# Side-chain choices in a minibinder against a tetratricopeptide repeat protein

A helical glutamate, met by arginines from separate helices of the binder, marks this site on a tetratricopeptide repeat protein from Rhodobacterales. The binder is a helical miniprotein of 68 residues. All structures and outcomes here are predicted by a model, and none is measured in an experiment.

Target sequence: MGLQMNILCYFVSTLFVTVGLAQPAHAQSSINDLMNDLNSSGPVEAKRLSREIERLWSQSGSVSIDLLLRRGREATEAGDFDVAIEHLTAVTDHAPNFAEGWHARATAFYLKGLYGPALDDLQKALLLNPNNYNAIFGLGMMLTEFGDLDRAEQAFSQVIDLNPNHENASNALERLTMDGIGREL

Starting binder: MVDASKLSRVEMLAVMKEIFKQLNPEQKEEFEEIIQEFMDFVDETPLDDEERRQALAALLTYLQEKFQ

Predicted complex (target, then binder):
């Protein structure tokens, strides 16, 4: 149950350094510019920038895949996780190199409580897009669930390195730190 | 003594960890009680992001004054 978590955290760290060169130069340059701006922005600009970045990450290049992604996300929001997973499996089957398909399906698996499949899909999503701070945040939450609090802290710190205004990661890191200092009951 | 108002939340947490490491066992117990009171406060009180940052900065300032 927990052995692959150590490998995934290590892989995420090393993959972040090396995989960022794999995307087409024009698309990578545009996303890299937005990510750099996000890293140095205040809270208001960060919300605008993160919406634009996440919009770009949601573009597969196929109208039909983008529709399936939207339907899967809508089903997830409605709590219809079986419907969500069905749509998102079509995305991962037909667009296996589309990182956001794997990330969206991981979210649906996670909310359904299927942590094994969620972790597998997060691993694939982060291999394809190591800068997805929301996927890294999801990994941090799962590591917290598994009690691997050192690696959870590393994950939330990485989210904050990418997006310093990421509210949920800041709150999660604060909670982990305070619990680590004061929990000698 | 560090001016907490000029630190990021991550930096404030790092300073708190360093203060804790320097404490004797009696001081560590007192520090832990203060941390628990702070966490109870933030759990019970709806704070926006800036208010949460300011509360953390106030906590760090208090800890520095108390434990120097």
């Amino acid at each position: 149950m927990g052995l692959q978590m150590n490998i995934l955290c290590y892989f995420v760290s090393t993959l972040f350094v090396t995989v960022g060169l794999a995307q087409p130069a024009h698309a990578q340059s545009s996303i890299n510019d937005l990510m750099n701006d996000l890293n140095s922005s205040g809270p208001v600009e960060a919300k605008r920038l993160s919406r634009e970045i996440e919009r770009l990450w949601s573009q597969s290049g196929s109208v039909s895949i983008d529709l399936l992604l939207r339907r899967g996300r809508e089903a997830t929001e409605a709590g219809d996780f079986d419907v969500a997973i069905e749509h998102l499996t079509a995305v991962t089957d037909h667009a296996p190199n589309f990182a956001e398909g794997w990330h969206a399906r991981a979210t649906a698996f996670y909310l359904k409580g299927l942590y094994g499949p969620a972790l597998d899909d997060l691993q694939k999503a982060l291999l394809l897009n190591p800068n997805n701070y929301n996927a890294i945040f999801g990994l941090g939450m799962m590591l917290t669930e598994f009690g691997d609090l050192d690696r959870a802290e590393q994950a939330f710190s990485q989210v904050i390195d990418l997006n310093p205004n990421h509210e949920n990661a800041s709150n999660a890191l604060e909670r982990l730190t305070m619990d680590g200092i004061g929990r000698e009951l | 003594m560090v001016d907490a108002s000029k630190l990021s939340r991550v930096e404030m947490l790092a300073v708190m960890k360093e203060i804790f490491k320097q404490l004797n066992p009696e001081q560590k117990e007192e520090f832990e009680e203060i941390i628990q009171e702070f966490m109870d406060f933030v759990d019970e009180t709806p704070l926006d992001d800036e208010e949460r940052r300011q509360a953390l900065a106030a906590l760090l300032t208090y800890l520095q004054e108390k434990f120097q």

That glutamate is the target's Glu174, and its partners are the binder's Arg9 and Arg52. Nearby, the target's Leu173, Thr177, Met178 and Ile181 offer a largely nonpolar surface. Each variant mutates the incumbent, meaning the best binder so far. Residues numbered above 150 belong to the target, and all others named here belong to the binder.

1. What is the expected binding outcome of mutating arginine 9 to serine? In helix 1, Arg9 lies against the target's Ser170, hydrogen-bonds to Asn171 and forms a salt bridge with Glu174. Binding is predicted to diminish, so the starting design stays. The variant cannot be placed on the target with confidence, but serine is presumably too short to replace those contacts, and it has no charge.

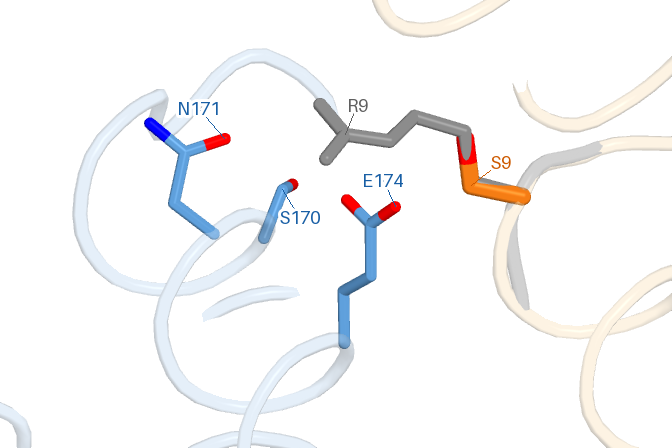
Arginine 9 to serine, laid onto the earlier pose, with the old side chain gray, the new one orange and the target's Ser170, Asn171 and Glu174 blue. Each close-up shows one of several predicted models, with close polar atoms joined by dashes; only those that persist from model to model count as bonds in the text.

2. Leu13, also in helix 1, nestles against the target's Leu173, Glu174 and Thr177. How should leucine 13 to tyrosine rank against the incumbent? It ranks lower in predicted binding. No reliable pose emerges, though a plausible reading is that a large ring with a polar tip fits poorly where leucine sits.

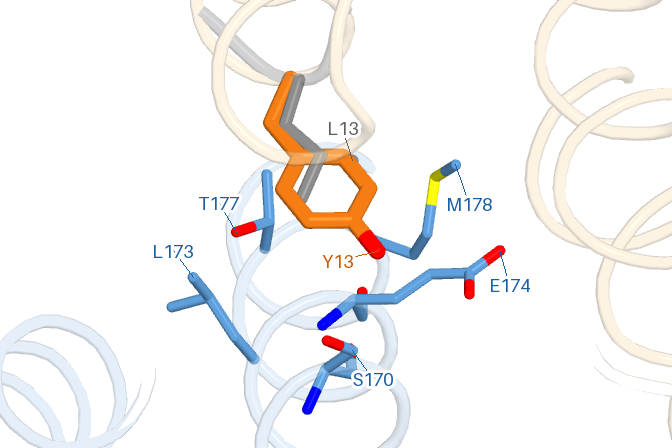
Leucine 13 to tyrosine, laid onto the earlier pose beside the target's Leu173, Glu174 and Thr177.

3. Could isoleucine 35 to valine, where helix 2 meets the target's Met178, cost the binder some of its grip? No, the predicted grip stays about as before, and the incumbent is retained. Valine still reaches Met178, which suggests that isoleucine's extra carbon contributes little.

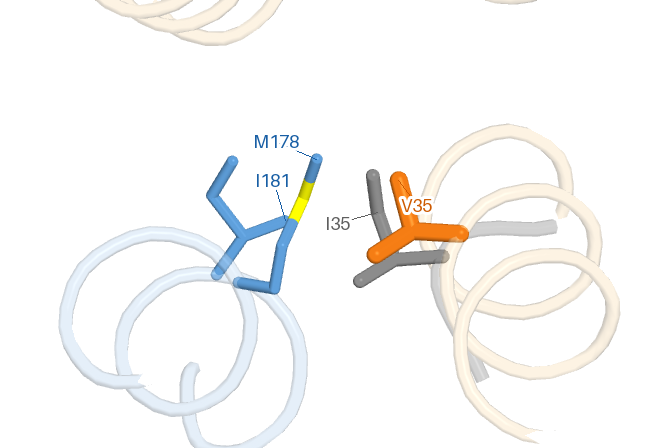
Isoleucine 35 to valine, with the target's Met178 and Ile181.

4. Asp49, in helix 3, rests against the target's Glu167, putting negative charges close together. What outcome is expected from aspartate 49 to glycine? Predicted binding improves, and this variant becomes the incumbent. Glycine only grazes Glu167, and the binder's Arg52 loses its contact with Asn171. Relief of charge repulsion probably outweighs the lost packing.

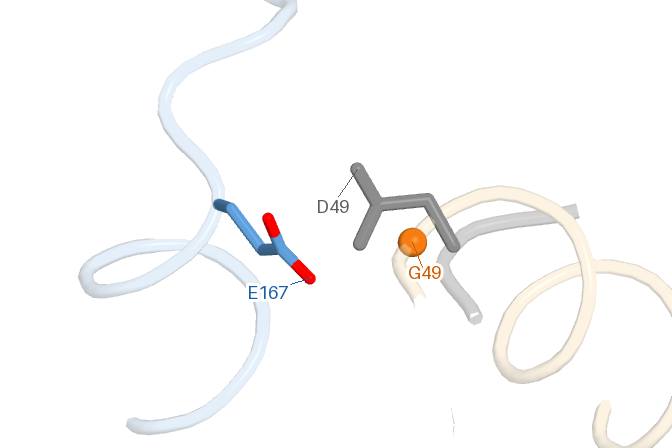
Aspartate 49 to glycine, with the target's Glu167.

5. With Gly49 in place, Ile35 still leans on the target's Met178. Where should isoleucine 35 to valine rank now? It comes out roughly level in predicted binding and is not carried forward. The Met178 contact again survives, so either of these compact, branched side chains seems to serve.

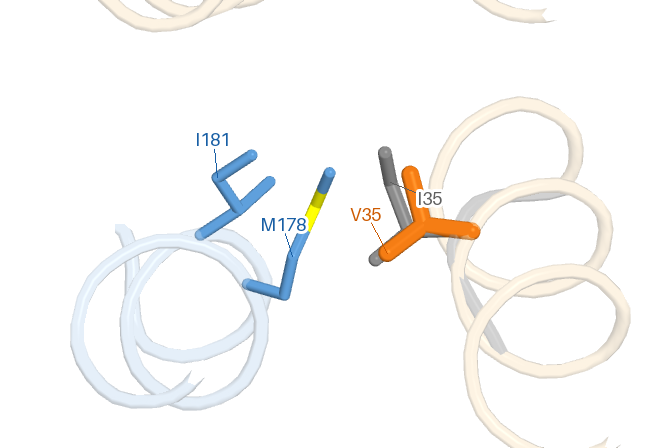
Isoleucine 35 to valine, shown against the target's Met178 and Ile181.

6. Lys17, in helix 1, forms a salt bridge with the target's Glu153 and lies along Thr177. Could lysine 17 to leucine cost some grip? Yes, the modelled grip loosens, and lysine stays. The variant's placement is uncertain. Leucine can supply nonpolar contact but cannot pair with a carboxylate, so the missing salt bridge is the likely cause.

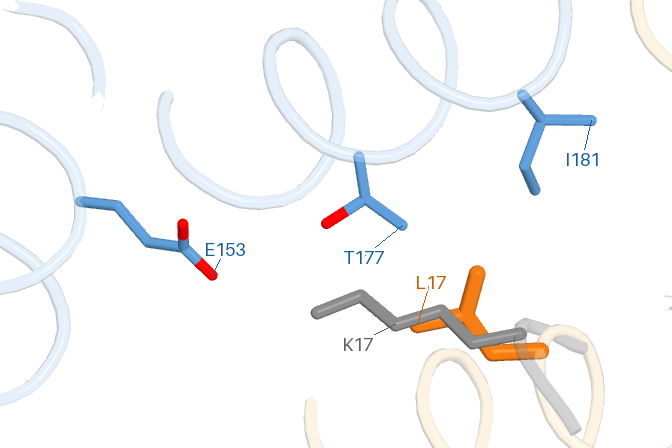
Lysine 17 to leucine, with the target's Glu153, Thr177 and Ile181.

7. What is the expected effect of leucine 13 to arginine, at the position touching the target's Leu173, Glu174 and Thr177? Predicted binding weakens, and the mutation is dropped. There is no dependable pose to inspect. Any attraction to Glu174 apparently fails to repay the cost of putting a long, charged side chain into a nonpolar contact.

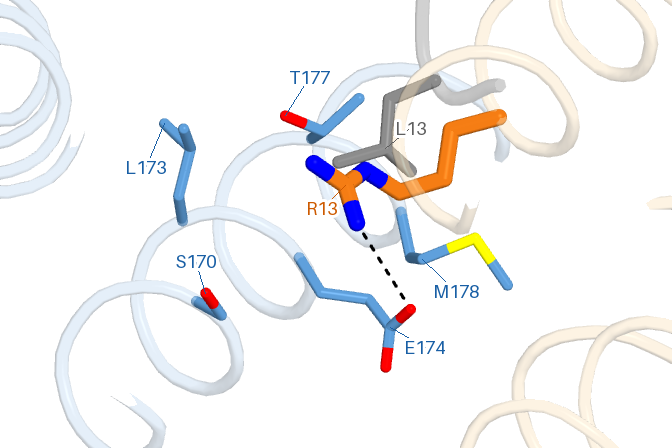
Leucine 13 to arginine, with target residues including Leu173, Glu174 and Thr177.

8. Gly49 makes only glancing contact with the target's Glu167. How should glycine 49 to alanine rank? It is predicted to bind about as well as the incumbent, which keeps its place. Alanine's methyl group settles against Glu167 at no evident cost, supporting the idea that the earlier gain comes from removing a negative charge more than from anything peculiar to glycine.

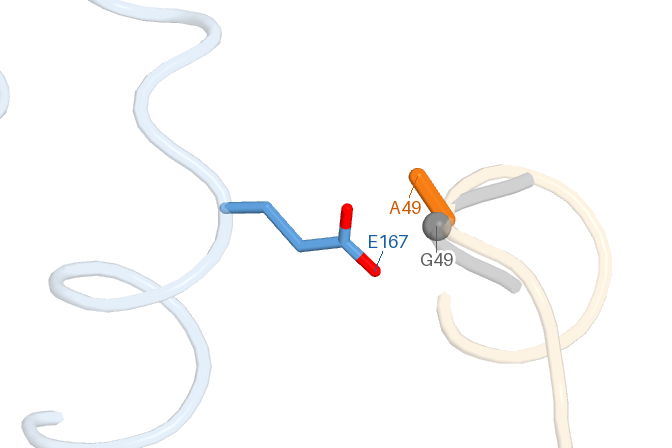
Glycine 49 to alanine, with the target's Glu167.

9. Phe20, in helix 1, covers the target's Ile181 and Gly182. Could phenylalanine 20 to threonine loosen the binder's hold? No, the computed hold is much the same, and the incumbent stands. Threonine touches Ile181 and Leu185, while the binder's Lys28 and Phe31 also gain contact with Leu185. These contacts may offset the loss of the ring, or the ring may simply matter little.

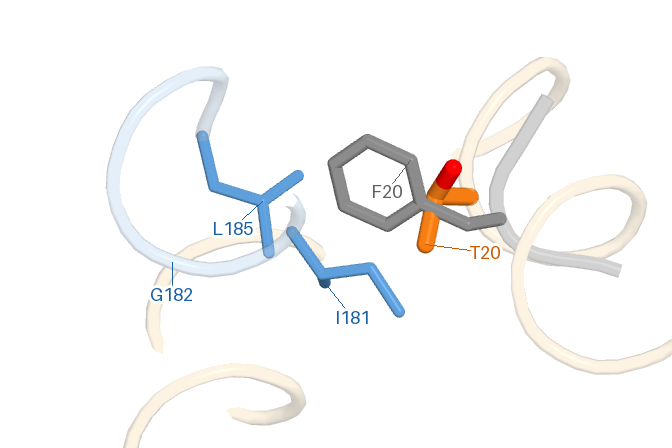
Phenylalanine 20 to threonine, with the target's Ile181, Gly182 and Leu185.

10. What should be expected of leucine 13 to glutamate, given that leucine sits against the target's Leu173, Glu174 and Thr177? Predicted binding falls sharply, and leucine remains. No trustworthy pose is available, but the mutation probably does double harm by removing nonpolar packing and bringing a negative charge close to Glu174.

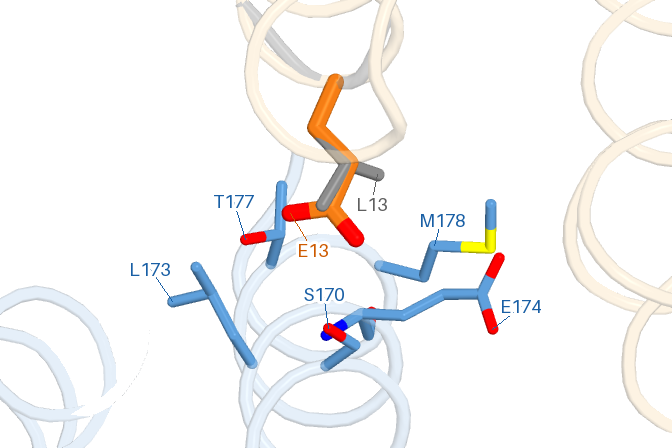
Leucine 13 to glutamate, laid onto the earlier pose beside the target's Leu173, Glu174 and Thr177.

11. Arg52 reaches from helix 3 to form a salt bridge with the target's Glu174. Where should arginine 52 to glutamine rank? It falls below the incumbent in predicted binding and is set aside. Glutamine hydrogen-bonds to Glu174, but a neutral amide seems an incomplete substitute for a positive charge here.

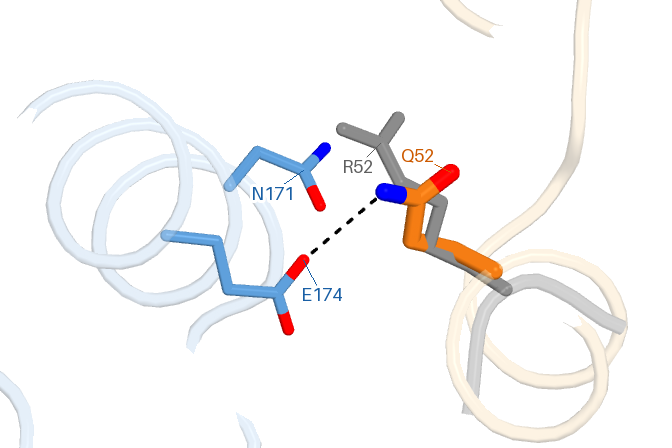
Arginine 52 to glutamine, with the target's Asn171 and Glu174.

12. In the incumbent, Met16 of helix 1 just brushes the target's Met178. Could methionine 16 to isoleucine cost some grip? No, the predicted grip tightens, and the variant takes over as incumbent. Isoleucine lightly touches Met178 and Ile181, and the binder's Glu32 gains contact with Leu185. Such small changes do not clearly explain the gain, although a less flexible side chain may help.

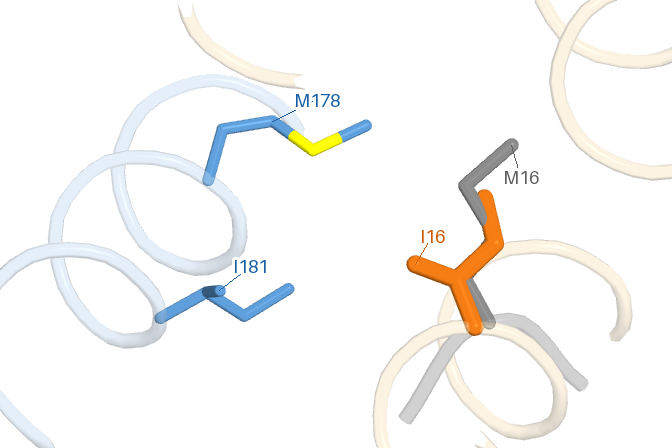
Methionine 16 to isoleucine, with the target's Met178 and Ile181.

13. What is the expected outcome of isoleucine 35 to methionine, at the helix 2 position resting on the target's Met178? Binding is predicted to be far weaker, so isoleucine stays. Methionine keeps the Met178 contact and adds Ile181, so the contacts do not account for the drop. Since valine is tolerated, the position may need a short, branched shape.

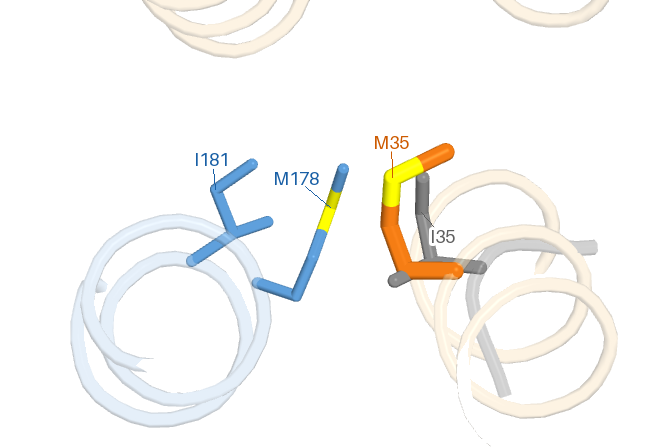
Isoleucine 35 to methionine, with the target's Met178 and Ile181.

14. Phe38, in helix 2, also lies against the target's Met178. How should phenylalanine 38 to tyrosine rank? It ranks higher in predicted binding and becomes the incumbent. Tyrosine retains Met178 while both touching and hydrogen-bonding to Glu174, and the backbone of the binder's Gly49 gains a hydrogen bond to Glu167. The likely benefit is that the hydroxyl gives Glu174 another partner without sacrificing the ring's packing.

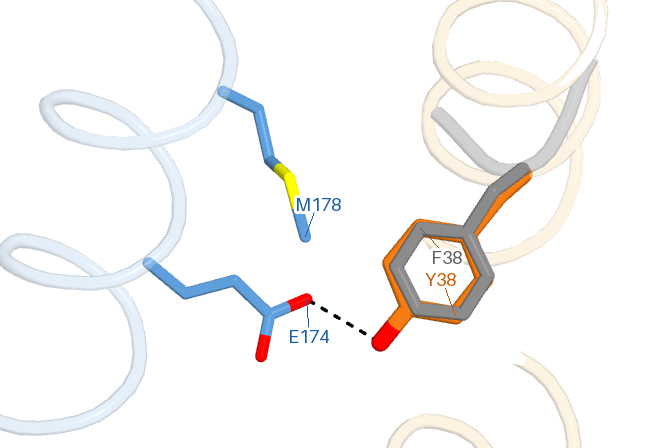
Phenylalanine 38 to tyrosine, with the target's Glu174 and Met178.

15. Ile16 only skims the target's Met178 and Ile181. With Tyr38 present, could the reversal, isoleucine 16 to methionine, cost some grip? Yes, the modelled grip loosens, and isoleucine is kept. Methionine rests on Met178, while the binder's Lys28 and Glu32 lose contact with Leu185. The preference for isoleucine thus holds in both backgrounds, and it seems not to depend on closer contact with Met178.

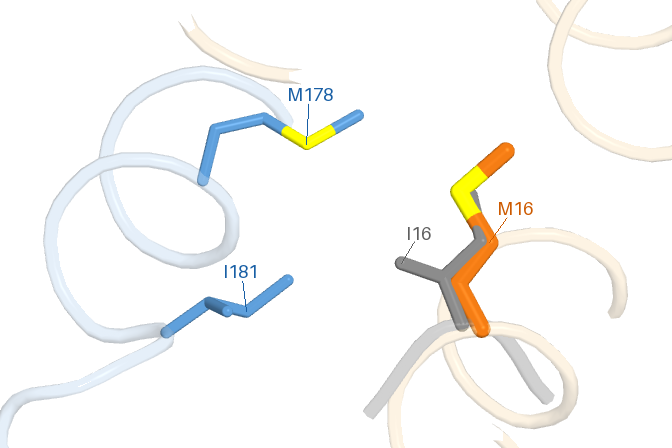
Isoleucine 16 to methionine, with the target's Met178 and Ile181.

16. Glu32, in helix 2, touches the target's Gly182 and Leu185. What is expected from glutamate 32 to threonine? Predicted binding is essentially unchanged, and the incumbent remains. Threonine keeps Leu185 and gives up Gly182, which suggests that neither the Gly182 contact nor the negative charge matters much.

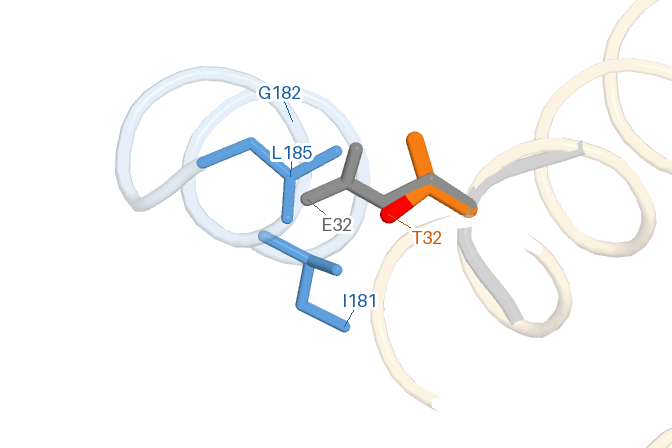
Glutamate 32 to threonine, with the old binder laid onto the new pose beside the target's Ile181, Gly182 and Leu185.

17. Leu13 still sits against the target's Leu173, Glu174 and Thr177. Where should leucine 13 to histidine rank? It lands far below the incumbent in predicted binding and is discarded. Histidine touches Glu174 and Thr177 but misses Leu173, and the binder's Tyr38 loses contact with Met178. A flat, polar ring apparently cannot fill this space as leucine does.

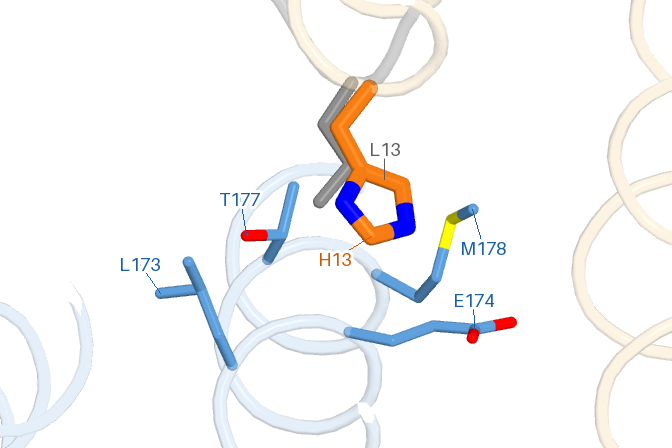
Leucine 13 to histidine, with the target's Leu173, Glu174, Thr177 and Met178.

18. Could isoleucine 16 to leucine, at the position lightly touching the target's Met178 and Ile181, weaken the grip? No, the predicted grip stays about as before, and isoleucine remains. Leucine lies against Met178, while the binder's Phe20, Lys28 and Glu32 all lose Leu185. Lost Leu185 contacts are therefore a poor explanation for methionine's result. A preference for a branched aliphatic side chain fits all the variants at this position better.

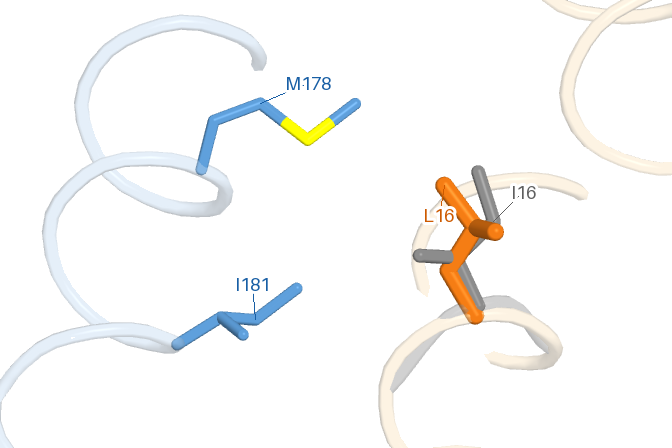
Isoleucine 16 to leucine, with the target's Met178 and Ile181.

The best design overall is variant 14, which carries aspartate 49 to glycine, methionine 16 to isoleucine and phenylalanine 38 to tyrosine. It ranks far above the starting design in predicted binding, and its interface is modelled with confidence.

Final binder: MVDASKLSRVEMLAVIKEIFKQLNPEQKEEFEEIIQEYMDFVDETPLDGEERRQALAALLTYLQEKFQ

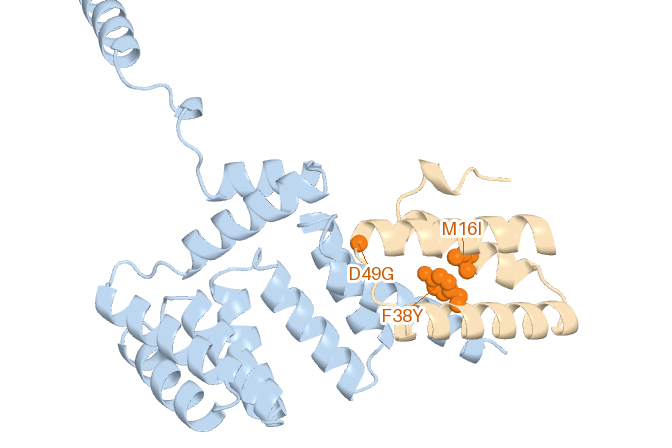
The whole final complex, with the target pale blue, the binder pale orange and the side chains that differ from the start as orange spheres.

The predictions favor a binder that answers the target's glutamates with positive charges and hydrogen-bond donors. The binder's Arg9, Arg52 and Tyr38 converge on Glu174, while Lys17 pairs with Glu153. Each neutral replacement tried for these basic residues lowers predicted binding. Opposite Glu167, position 49 does better with a small, neutral glycine or alanine than with aspartate.

Along the target's nonpolar surface, the predictions favor branched aliphatic side chains: leucine at binder position 13, isoleucine or leucine at 16, and isoleucine or valine at 35. Positions 20 and 32, facing the end of the target chain, appear more forgiving, since each accepts threonine. The choices to avoid are methionine at 16 and especially at 35, an acid beside Glu167, and polar, charged or bulky replacements for Leu13, above all glutamate and histidine.